The target is the YagA protein of Enterobacterales: MKVLTFKNDTVSVGDVFVSSWGYEQTNVTFYQVLSVHGKKTVTVREIRANSEYTDSMVGFKTPVLNDFTGECFKRQIKDFGDELAIKIEDFETAYKTLPEEKHRFSSYY

The starting binder is an antibody Fv: VH: QVQLVQSGAEVKKPGASVKVSCKASGYPFTAHFMEWVRQAPRQGLEWMGEIFAMSGVTRLNQKFKDRVTMTRDTSTSTVYMELSSLRSEDTAVYYCARTRQSLEFDYWGQGTLVTVSS VL: DIVMTQTPLSLSVTPGQPASISCRSSQSLELSVNYNLLYWYLHKPGQPPQLLIYEATKRYSGVPDRFSGSGSGTDFTLKISRVEAEDVGVYYCMQIWSSPYTFGGGTKVEIK

A model of the two together, with the target as the first chain:
């Protein structure tokens, strides 16, 4: 099984990336690696998340592995040393996360 | 390597304002929140608020009653905290800290001493 | 606001001896089974604060295994199995259950 190797981390099929984005609320979106290519290219696809609330407008999200939505797409990994990241859109960057890590979101009902 | 480098110490009179900067490097700046925490002499740590680097949206500790403003400049990867209507009890060391979206404050700036004296 | 109460306020410890710090919150910090929104920081003299323990029990990367966190709900403990000179500083617990995020009052650890 091919693994992409970077300074302090690796990327393999099944690994998860997470982004935060939005203006009046903080949206959290997860992407799962479907395949790896060359030295730094991945094919990813959005996956759905579980939400756990601490109050009516704020909570934490975790990824639901293999629960895909939308279309897949290719991105190149940028190695910041501390984190590996992919640029989803001009306003959205995702970084590698462990599937069990929780990510704070806000919901403006 | 993640670094958060803050502006230098400041001495202010009551009623003035202070603006502390925190320049980030070594990570995807717009993907993370930045926290501000202060410590008055012989006191504990006090959370002041946070800013999301991508959008500039903030969540502020209401204790500061609109005296605090947080902004960022994505072109320089810098966050700013401005505290207005300064009082002697605002004398403190002010820290910026990065939050990964799992909400631990994992990297901290070196601190900026702000002294408010009449 | 959630009040975080630490005890003791200070400890004077002989090198190599254990230390134990208590943190109590005014409400439960347990989001789900074995998942508590409670963090421990160490503020060493002349340095910025540093993260030791996240989610009540998990050691942050690079933190020695002599540090351990335990507890749930409203009662939490940080233990240092053998205190070393480099462990001197003020220890703070912090909650992220709700805004404003609040720290305990701190526990100063000194070497005898």
């Amino acid at each position: 099984m091919k693994v992409l190797t970077f300074k302090n981390d690796t990327v393999s099929v099944g690994d998860v990336f997470v982004s935060s984005w939005g203006y009046e609320q903080t949206n959290v979106t997860f992407y799962q690696v479907l395949s790896v290519h060359g030295k730094k290219t991945v094919t990813v696809r959005e996956i759905r998340a579980n939400s756990e609330y601490t109050d009516s407008m704020v909570g934490f999200k975790t990824p639901v592995l293999n629960d895909f939505t939308g279309e897949c797409f290719k991105r190149q990994i940028k190695d910041f040393g501390d984190e590996l990241a992919i640029k989803i859109e001009d306003f959205e960057t995702a970084y590698k996360t462990l599937p069990e890590e929780k990510h704070r979101f806000s919901s403006y009902y | 390597q993640v670094q958060l480098v803050q502006s230098g110490a400041e001495v202010k009179k009551p009623g003035a304002s202070v603006k502390v900067s925190c320049k980030a490097s070594g990570y995807p700046f717009t993907a993370h929140f930045m926290e501000w925490v202060r410590q008055a002499p012989r006191q504990g740590l006090e959370w002041m608020g946070e800013i999301f680097a991508m959008s500039g949206v903030t969540r502020l500790n209401q204790k500061f009653k609109d005296r605090v403003t947080m902004t960022r400049d994505t072109s320089t990867s810098t966050v700013y905290m401005e505290l207005s209507s300064l009082r002697s009890e605002d004398t403190a060391v002010y820290y910026c800290a990065r939050t990964r979206q799992s909400l631990e404050f994992d990297y901290w700036g070196q601190g900026t001493l702000v002294t408010v004296s009449s | 606001d959630i009040v975080m109460t630490q005890t003791p306020l200070s400890l004077s410890v002989t090198p190599g001896q254990p230390a134990s710090i208590s943190c109590r919150s005014s409400q439960s910090l347990e989001l789900s089974v074995n998942y508590n929104l409670l963090y421990w920081y160490l503020h060493k003299p002349g340095q910025p604060p540093q993260l030791l323990i996240y989610e009540a029990t998990k050691r942050y990367s690079g933190v020695p295994d002599r540090f351990s966190g335990s507890g749930s709900g409203t009662d939490f403990t940080l233990k240092i199995s053998r205190v070393e000179a480099e462990d001197v500083g003020v220890y703070y617990c912090m909650q992220i259950w709700s805004s404003p995020y609040t720290f305990g009052g701190g526990t100063k650890v000194e070497i005898k």

The site includes a largely aromatic stretch from Ser20 to Thr26, with Phe91 nearby, an acidic patch at Asp82 and Glu83 beside Tyr95, and a basic stretch from Lys102 to Arg104. Binder residues are marked HC (heavy chain) or LC (light chain) and numbered sequentially along each chain; unmarked residues belong to the target. All structures and binding effects here are computed, not measured. Each mutant is built on and compared with the reference, the best design so far.

Is predicted binding lower or higher after HC Ser55Arg + LC Ser32Asp? HC Ser55 rests against Tyr23, while LC Ser32 grazes Glu52 and Lys102.

Much lower. The mutant has no reliable bound position, so its contacts cannot be read. Arginine may be too bulky beside the Tyr23 loop, or aspartate may repel Glu52.

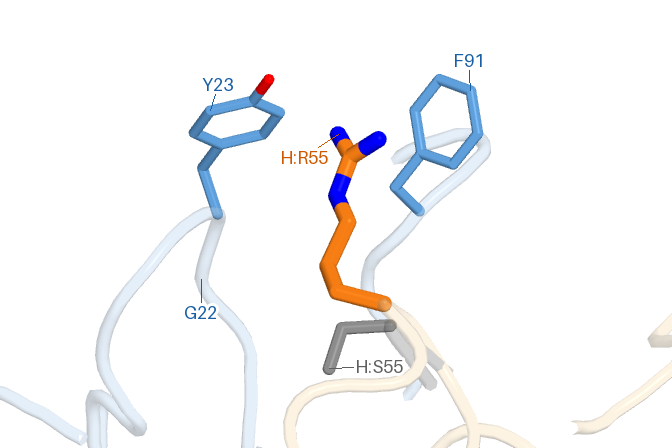
HC Ser55Arg near Gly22, Tyr23 and Phe91, with the old side chain gray, the new one orange and target residues blue. These views use one predicted model apiece and draw its polar contacts as dashes; the text goes by what most predictions agree on, which may be fewer bonds.

What consequence does HC Arg100Gln + HC Ser102Asn have for binding? HC Arg100 lies against Glu83 and forms a salt bridge with it; HC Ser102 brushes Lys102.

Predicted binding becomes far weaker, and no convincing complex forms. Neutral glutamine cannot keep the salt bridge, a plausible cause, although the asparagine may contribute.

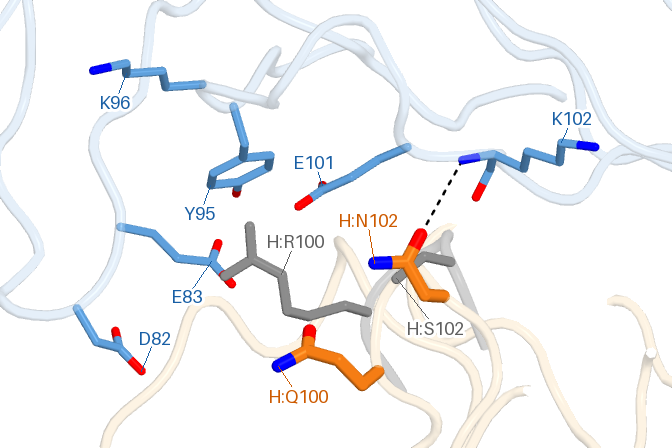
HC Arg100Gln + HC Ser102Asn, with Glu83, Tyr95 and Lys102.

Does HC Pro28Glu + HC Phe52Tyr improve affinity? HC Pro28 nestles against Phe80, Glu83 and Ala85, and HC Phe52 against Ser20 and Trp21.

No, computed affinity drops sharply, and the binder's placement is uncertain. Glutamate would bring a negative charge close to Glu83, while tyrosine adds a hydroxyl that may not fit.

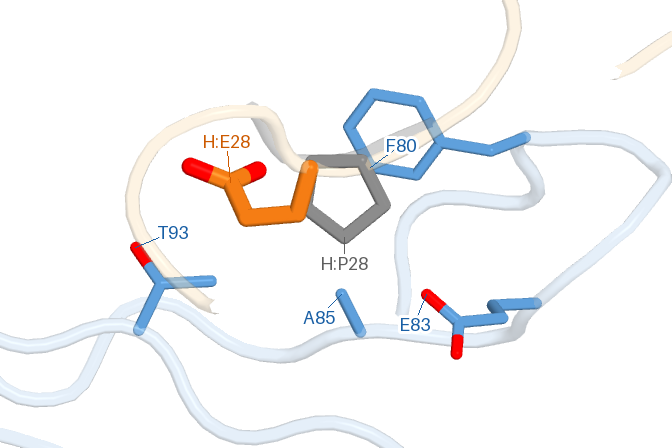
HC Pro28Glu overlaid on the reference pose, with Phe80, Glu83 and Ala85.

Weaker or stronger: the binder with HC Pro28Trp + HC Arg100Tyr? Both original residues meet Glu83, the proline by packing and the arginine also by charge.

Far weaker in the prediction, with no dependable binding geometry. Large aromatic rings probably cannot stand in for a compact ring and a positive charge, though the two effects cannot be separated.

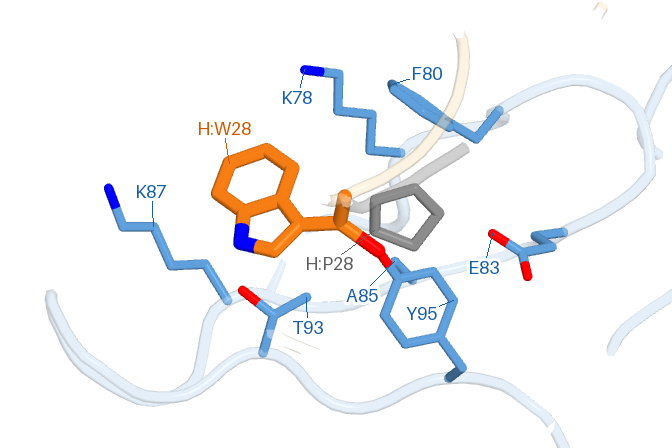
HC Pro28Trp among Phe80, Glu83, Ala85 and Tyr95.

Does the HC Phe52Leu + HC Val57Phe mutant bind more tightly than the reference? In CDR-H2, HC Phe52 contacts Ser20 and Trp21, and HC Val57 contacts Tyr23.

Yes, it is predicted to bind more tightly, and it becomes the reference. Leucine keeps the Ser20 and Trp21 contacts, while the new phenylalanine reaches Glu24 and Tyr109 as well as Tyr23. This broader packing may outweigh a lost backbone hydrogen bond from LC Trp97 to Thr54.

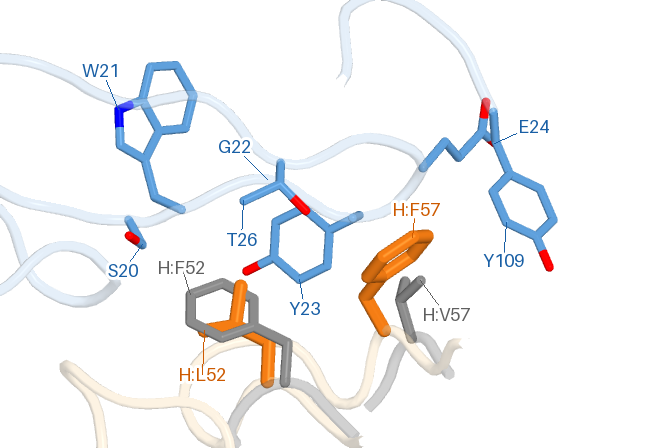
HC Phe52Leu + HC Val57Phe, with Ser20, Trp21, Tyr23, Glu24 and Tyr109.

Is modelled binding lower or higher after HC Pro28Asn + HC Leu52Asp? The proline sits by Phe80, Glu83 and Ala85, and the leucine covers Ser20 and Trp21.

Much lower, and no trustworthy pose emerges. Both replacements put polar groups where nonpolar side chains lay, and burying them, particularly a charged aspartate, is probably costly.

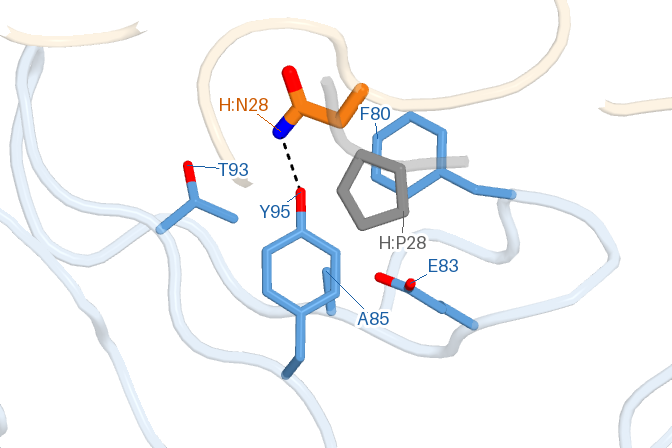
HC Pro28Asn beside Phe80, Glu83 and Ala85.

What does HC Phe33Gln + HC Ser55Tyr do to binding? HC Phe33 leans on Thr26; HC Ser55 touches Tyr23 and hydrogen-bonds to the Gly22 backbone.

Computed binding becomes much weaker. Glutamine bonds to Arg104, and tyrosine lies against Trp21, Gly22 and Phe91, bonding to the backbone of the latter two. However, HC Leu52 loses Ser20 and Trp21, and HC Met54 loses Trp21. The tyrosine may gain its contacts by displacing its neighbours.

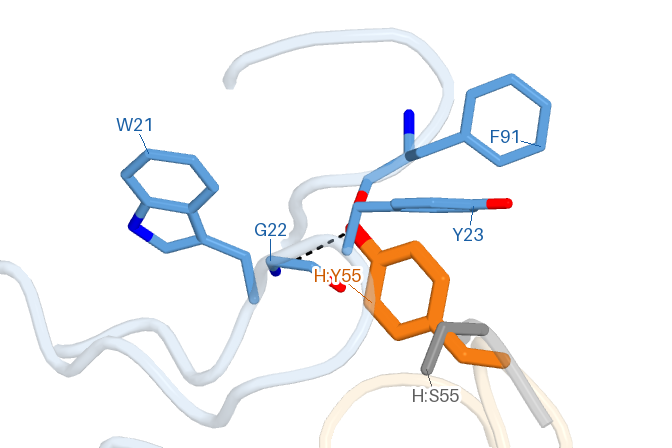
HC Ser55Tyr with Trp21, Gly22, Tyr23 and Phe91.

Can you tell whether HC Gln101Thr + HC Ser102Thr improves affinity? In CDR-H3, HC Gln101 hydrogen-bonds to Glu101 and touches His103, while HC Ser102 lies against Arg104 and bonds to it through its own backbone.

Yes, predicted affinity improves, and both replacements are kept. HC Thr101 hydrogen-bonds to Tyr95 and His103 and pairs backbone to backbone with Arg104; HC Thr102 rests on His103. Threonine favors an extended backbone, which may suit this target strand, even though some contacts with Asp82 disappear.

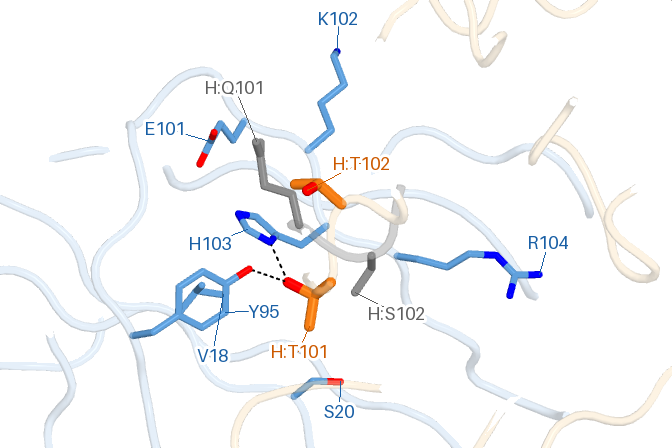
HC Gln101Thr + HC Ser102Thr alongside Tyr95, Glu101, His103 and Arg104.

Does the HC Tyr27Met + HC Arg59Leu mutant bind more tightly than the reference? HC Tyr27 skims Phe80. HC Arg59 hydrogen-bonds to Ser106 but sits near the like charge of Arg104.

No, it is expected to bind about as tightly, so the reference stands. Methionine only skims Phe80 and Glu83, and leucine makes no lasting contact. Relief from repulsion may offset the lost hydrogen bond.

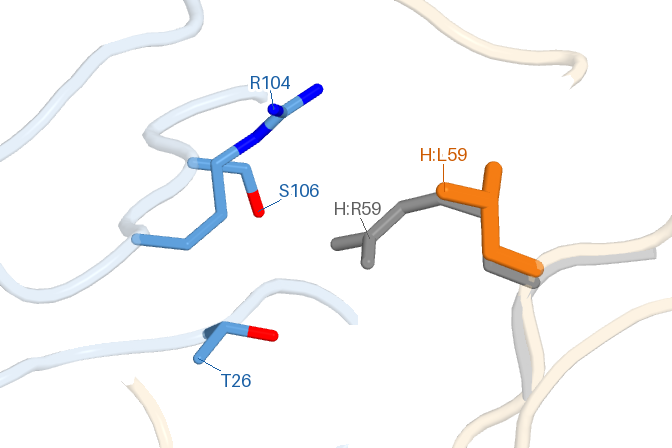
HC Arg59Leu with Thr26, Arg104 and Ser106.

Is predicted binding lower or higher after HC Arg98Met + LC Tyr35Leu? HC Arg98 forms a salt bridge with Glu83, and LC Tyr35 lies along Lys102.

Much lower. Leucine still meets Lys102, but methionine has no persistent partner, and CDR-H2 loses contacts with Trp21, Thr26 and Ser106. Removing the positive charge beside Glu83 is the likelier cause.

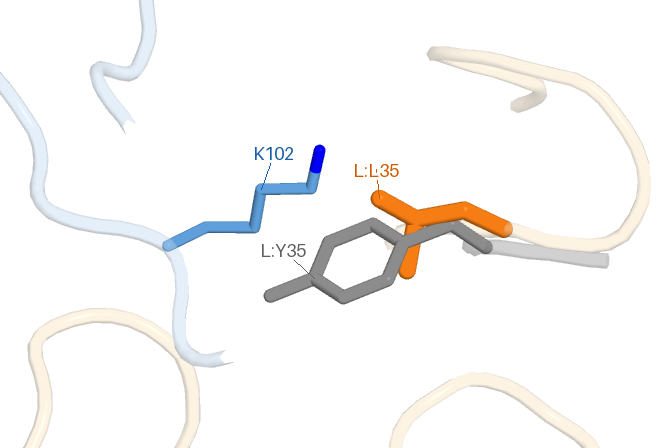
LC Tyr35Leu next to Lys102.

What consequence does HC His32Val + HC Phe57Thr have for binding? HC His32 hydrogen-bonds to Glu83 and touches Tyr95; HC Phe57 now spans Tyr23 through Thr26 and Tyr109.

Modelled binding becomes weaker. Valine scarcely reaches Tyr95, and threonine trades broad packing for hydrogen bonds to the Gly22 and Tyr23 backbone. Both side chains may be too short to fill their spaces.

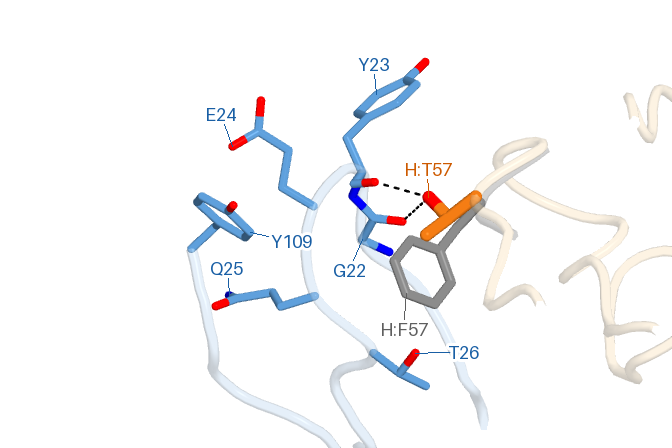
HC Phe57Thr with Gly22 through Thr26 and Tyr109.

Does affinity improve with HC Tyr27His + LC Ser32Thr? The tyrosine has only a glancing contact with Phe80, whereas the serine now hydrogen-bonds to Glu52 and Lys102.

No, predicted affinity drops. Histidine stays at the margin, near Phe80 and Glu83, and threonine keeps neither hydrogen bond. Its extra methyl group may turn the hydroxyl away from those partners. HC Arg59 also loses its bond to Ser106.

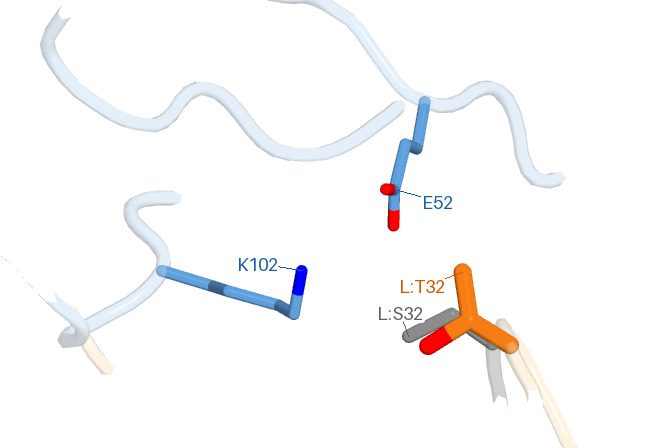
LC Ser32Thr with Glu52 and Lys102.

Weaker or stronger: the binder with HC His32Met + HC Thr99Gly? HC His32 bonds to Glu83 and rests on Tyr95, while HC Thr99 has no regular target partner.

Stronger, as computed, and this becomes the reference. Methionine lies against both Glu83 and Tyr95, suggesting that a long, flexible side chain can do without the hydrogen bond. LC Ile96 regains a backbone bond to Arg104. Glycine makes no lasting contact, so any part it plays is unexplained.

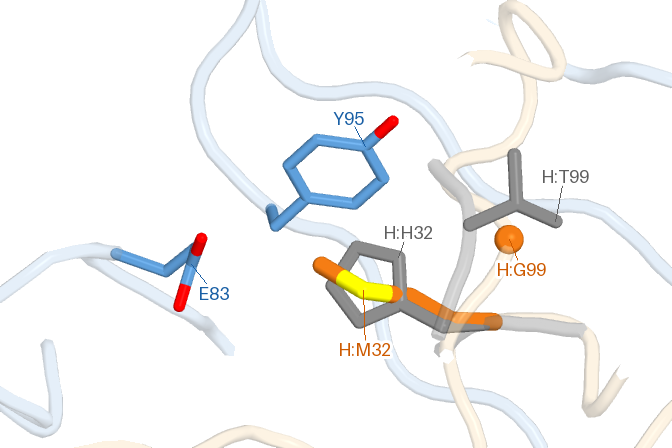
HC His32Met + HC Thr99Gly near Glu83 and Tyr95.

Does the HC Met54Gln + HC Leu103Gly mutant bind more tightly than the reference? HC Met54 sits against Trp21 and Phe91, and HC Leu103 against Arg104.

Yes, more tightly in the prediction, and both replacements carry forward. Glutamine keeps the aromatic contacts, adds Glu92 and hydrogen-bonds to the Gly22 backbone. Glycine hardly meets Arg104, but that arginine now forms salt bridges with HC Glu35 and HC Glu50 and lies against HC Phe33. Removing the leucine probably opens the way to this acidic pocket.

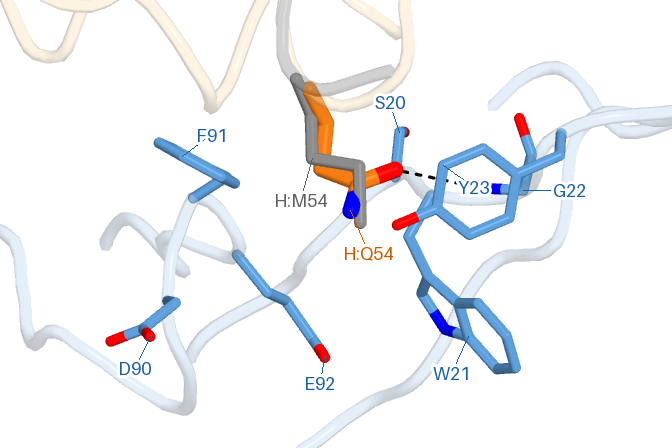
HC Met54Gln among Trp21, Gly22, Phe91 and Glu92.

Is computed binding lower or higher after HC Arg98Ser + HC Arg100Asp? Both arginines form salt bridges with Glu83; HC Arg100 also touches Tyr95 and bonds through its backbone to Arg104.

Far lower, with no credible bound arrangement. Stripping away both positive charges and adding a negative one probably turns attraction to the acidic patch into repulsion.

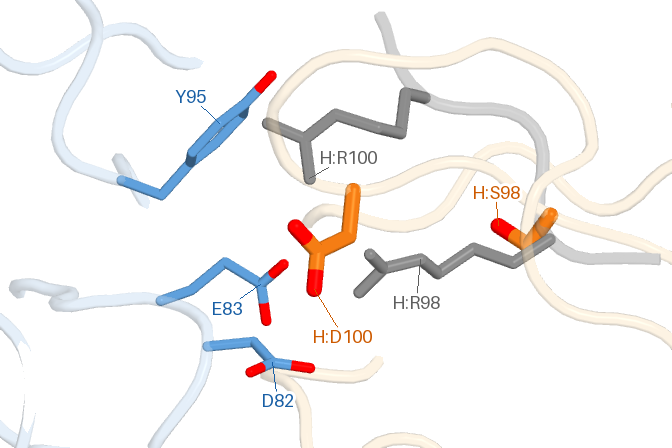
HC Arg98Ser + HC Arg100Asp overlaid on the reference pose, with Asp82, Glu83 and Tyr95.

How does HC Gly26Lys + HC Tyr27His affect binding? Both original residues brush Phe80, and the tyrosine also brushes Glu83.

Predicted binding becomes much weaker. The new side chains remain peripheral, HC Pro28 loses Ala85, and HC Gln54 exchanges its Gly22 bond for others to the target backbone. These contacts do not explain so large a drop; a change in the shape of CDR-H1 is one possibility.

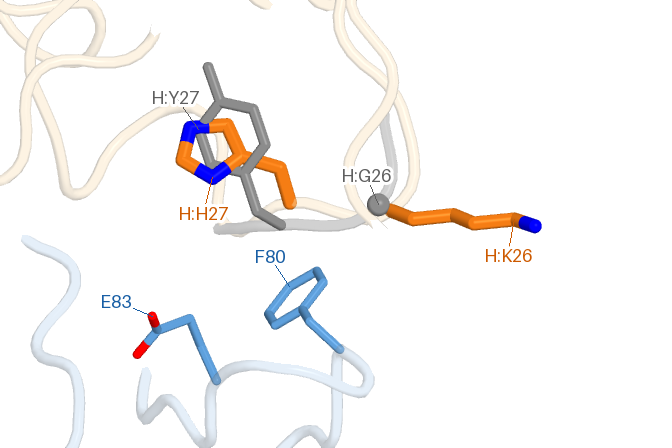
HC Gly26Lys + HC Tyr27His near Phe80 and Glu83.

Would you say that HC Ala31Pro + HC Gln54Asp improves affinity? HC Ala31 touches Thr93, and HC Gln54 contacts Trp21, Phe91 and Glu92 while bonding to the Gly22 backbone.

No, modelled affinity drops. Proline touches Thr93 and Tyr95, but HC Arg100 loses its hold on Glu83 and Tyr95. Aspartate retains Trp21 and Gly22 and gives up Phe91 and Glu92, perhaps because it is shorter and shares the charge of Glu92.

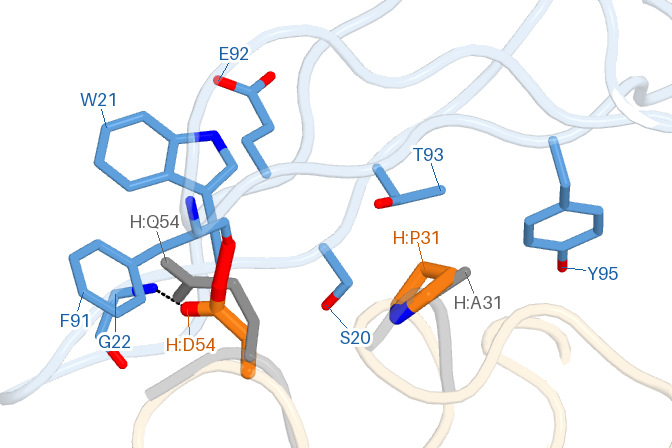
HC Ala31Pro + HC Gln54Asp with Trp21, Gly22, Phe91, Glu92, Thr93 and Tyr95.

Weaker or stronger: the binder with HC Thr30Gln + HC Ala31Lys? HC Thr30 rests on Phe91 and hydrogen-bonds to its backbone and to Thr93, which HC Ala31 also touches.

Much weaker, by prediction. Glutamine loses those bonds and merely grazes Tyr95. Lysine forms a salt bridge with Glu83 and reaches Tyr95, but HC Met32 loses both partners. The added charge pair apparently cannot repay the disturbed fit.

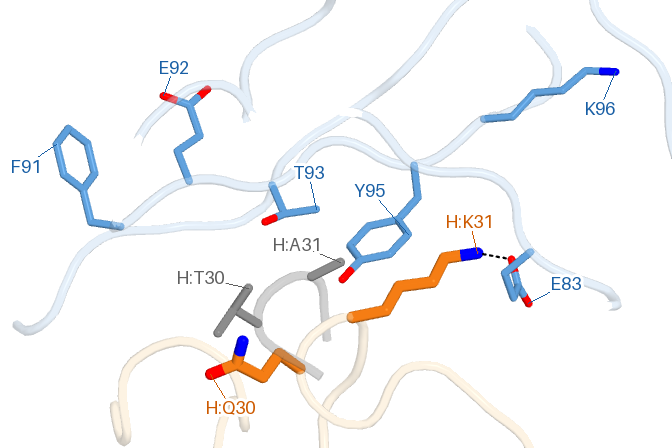
HC Thr30Gln + HC Ala31Lys with Glu83, Phe91, Thr93 and Tyr95.

The best design carries HC His32Met + HC Phe52Leu + HC Met54Gln + HC Val57Phe + HC Thr99Gly + HC Gln101Thr + HC Ser102Thr + HC Leu103Gly. It is predicted to bind far better than the start, with a confidently modelled interface.

Its sequence is: VH: QVQLVQSGAEVKKPGASVKVSCKASGYPFTAMFMEWVRQAPRQGLEWMGEILAQSGFTRLNQKFKDRVTMTRDTSTSTVYMELSSLRSEDTAVYYCARGRTTGEFDYWGQGTLVTVSS VL: DIVMTQTPLSLSVTPGQPASISCRSSQSLELSVNYNLLYWYLHKPGQPPQLLIYEATKRYSGVPDRFSGSGSGTDFTLKISRVEAEDVGVYYCMQIWSSPYTFGGGTKVEIK

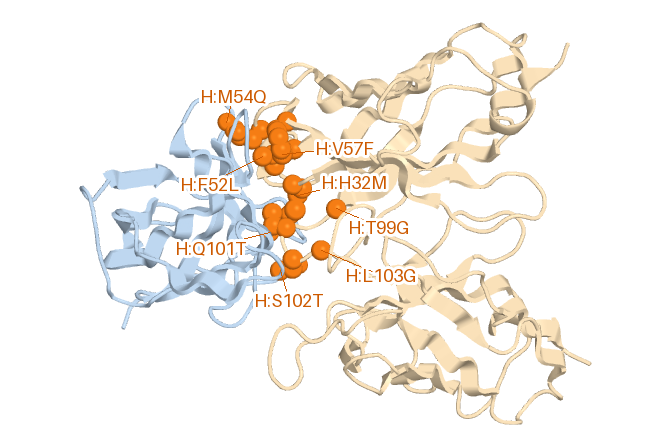
The whole final complex, with the target pale blue, the binder pale orange and side chains that differ from the start as orange spheres.

Because the replacements came in pairs, preferences at single positions are inferences. The predictions favor matched charges: HC Arg98 and HC Arg100 facing Glu83, and HC Glu35 and HC Glu50 receiving Arg104, with HC Gly103 leaving room. They favor threonines at HC 101 and 102 along the His103 strand. Around Trp21 and Tyr23, they favor nonpolar HC Leu52, a long neutral amide at HC 54, small HC Ser55 and a broad aromatic ring at HC 57.

In CDR-H1, compact HC Pro28 and HC Ala31, hydrogen-bonding HC Thr30 and flexible HC Met32 suit the modelled surface. LC Leu31, LC Leu37 and LC Ile96 give Phe60 nonpolar cover, and LC Ser32 bonds to Lys102. The changes to avoid are removing the arginines at Glu83, adding acids near Glu83 or Trp21, and enlarging small residues at the expense of their neighbours' packing.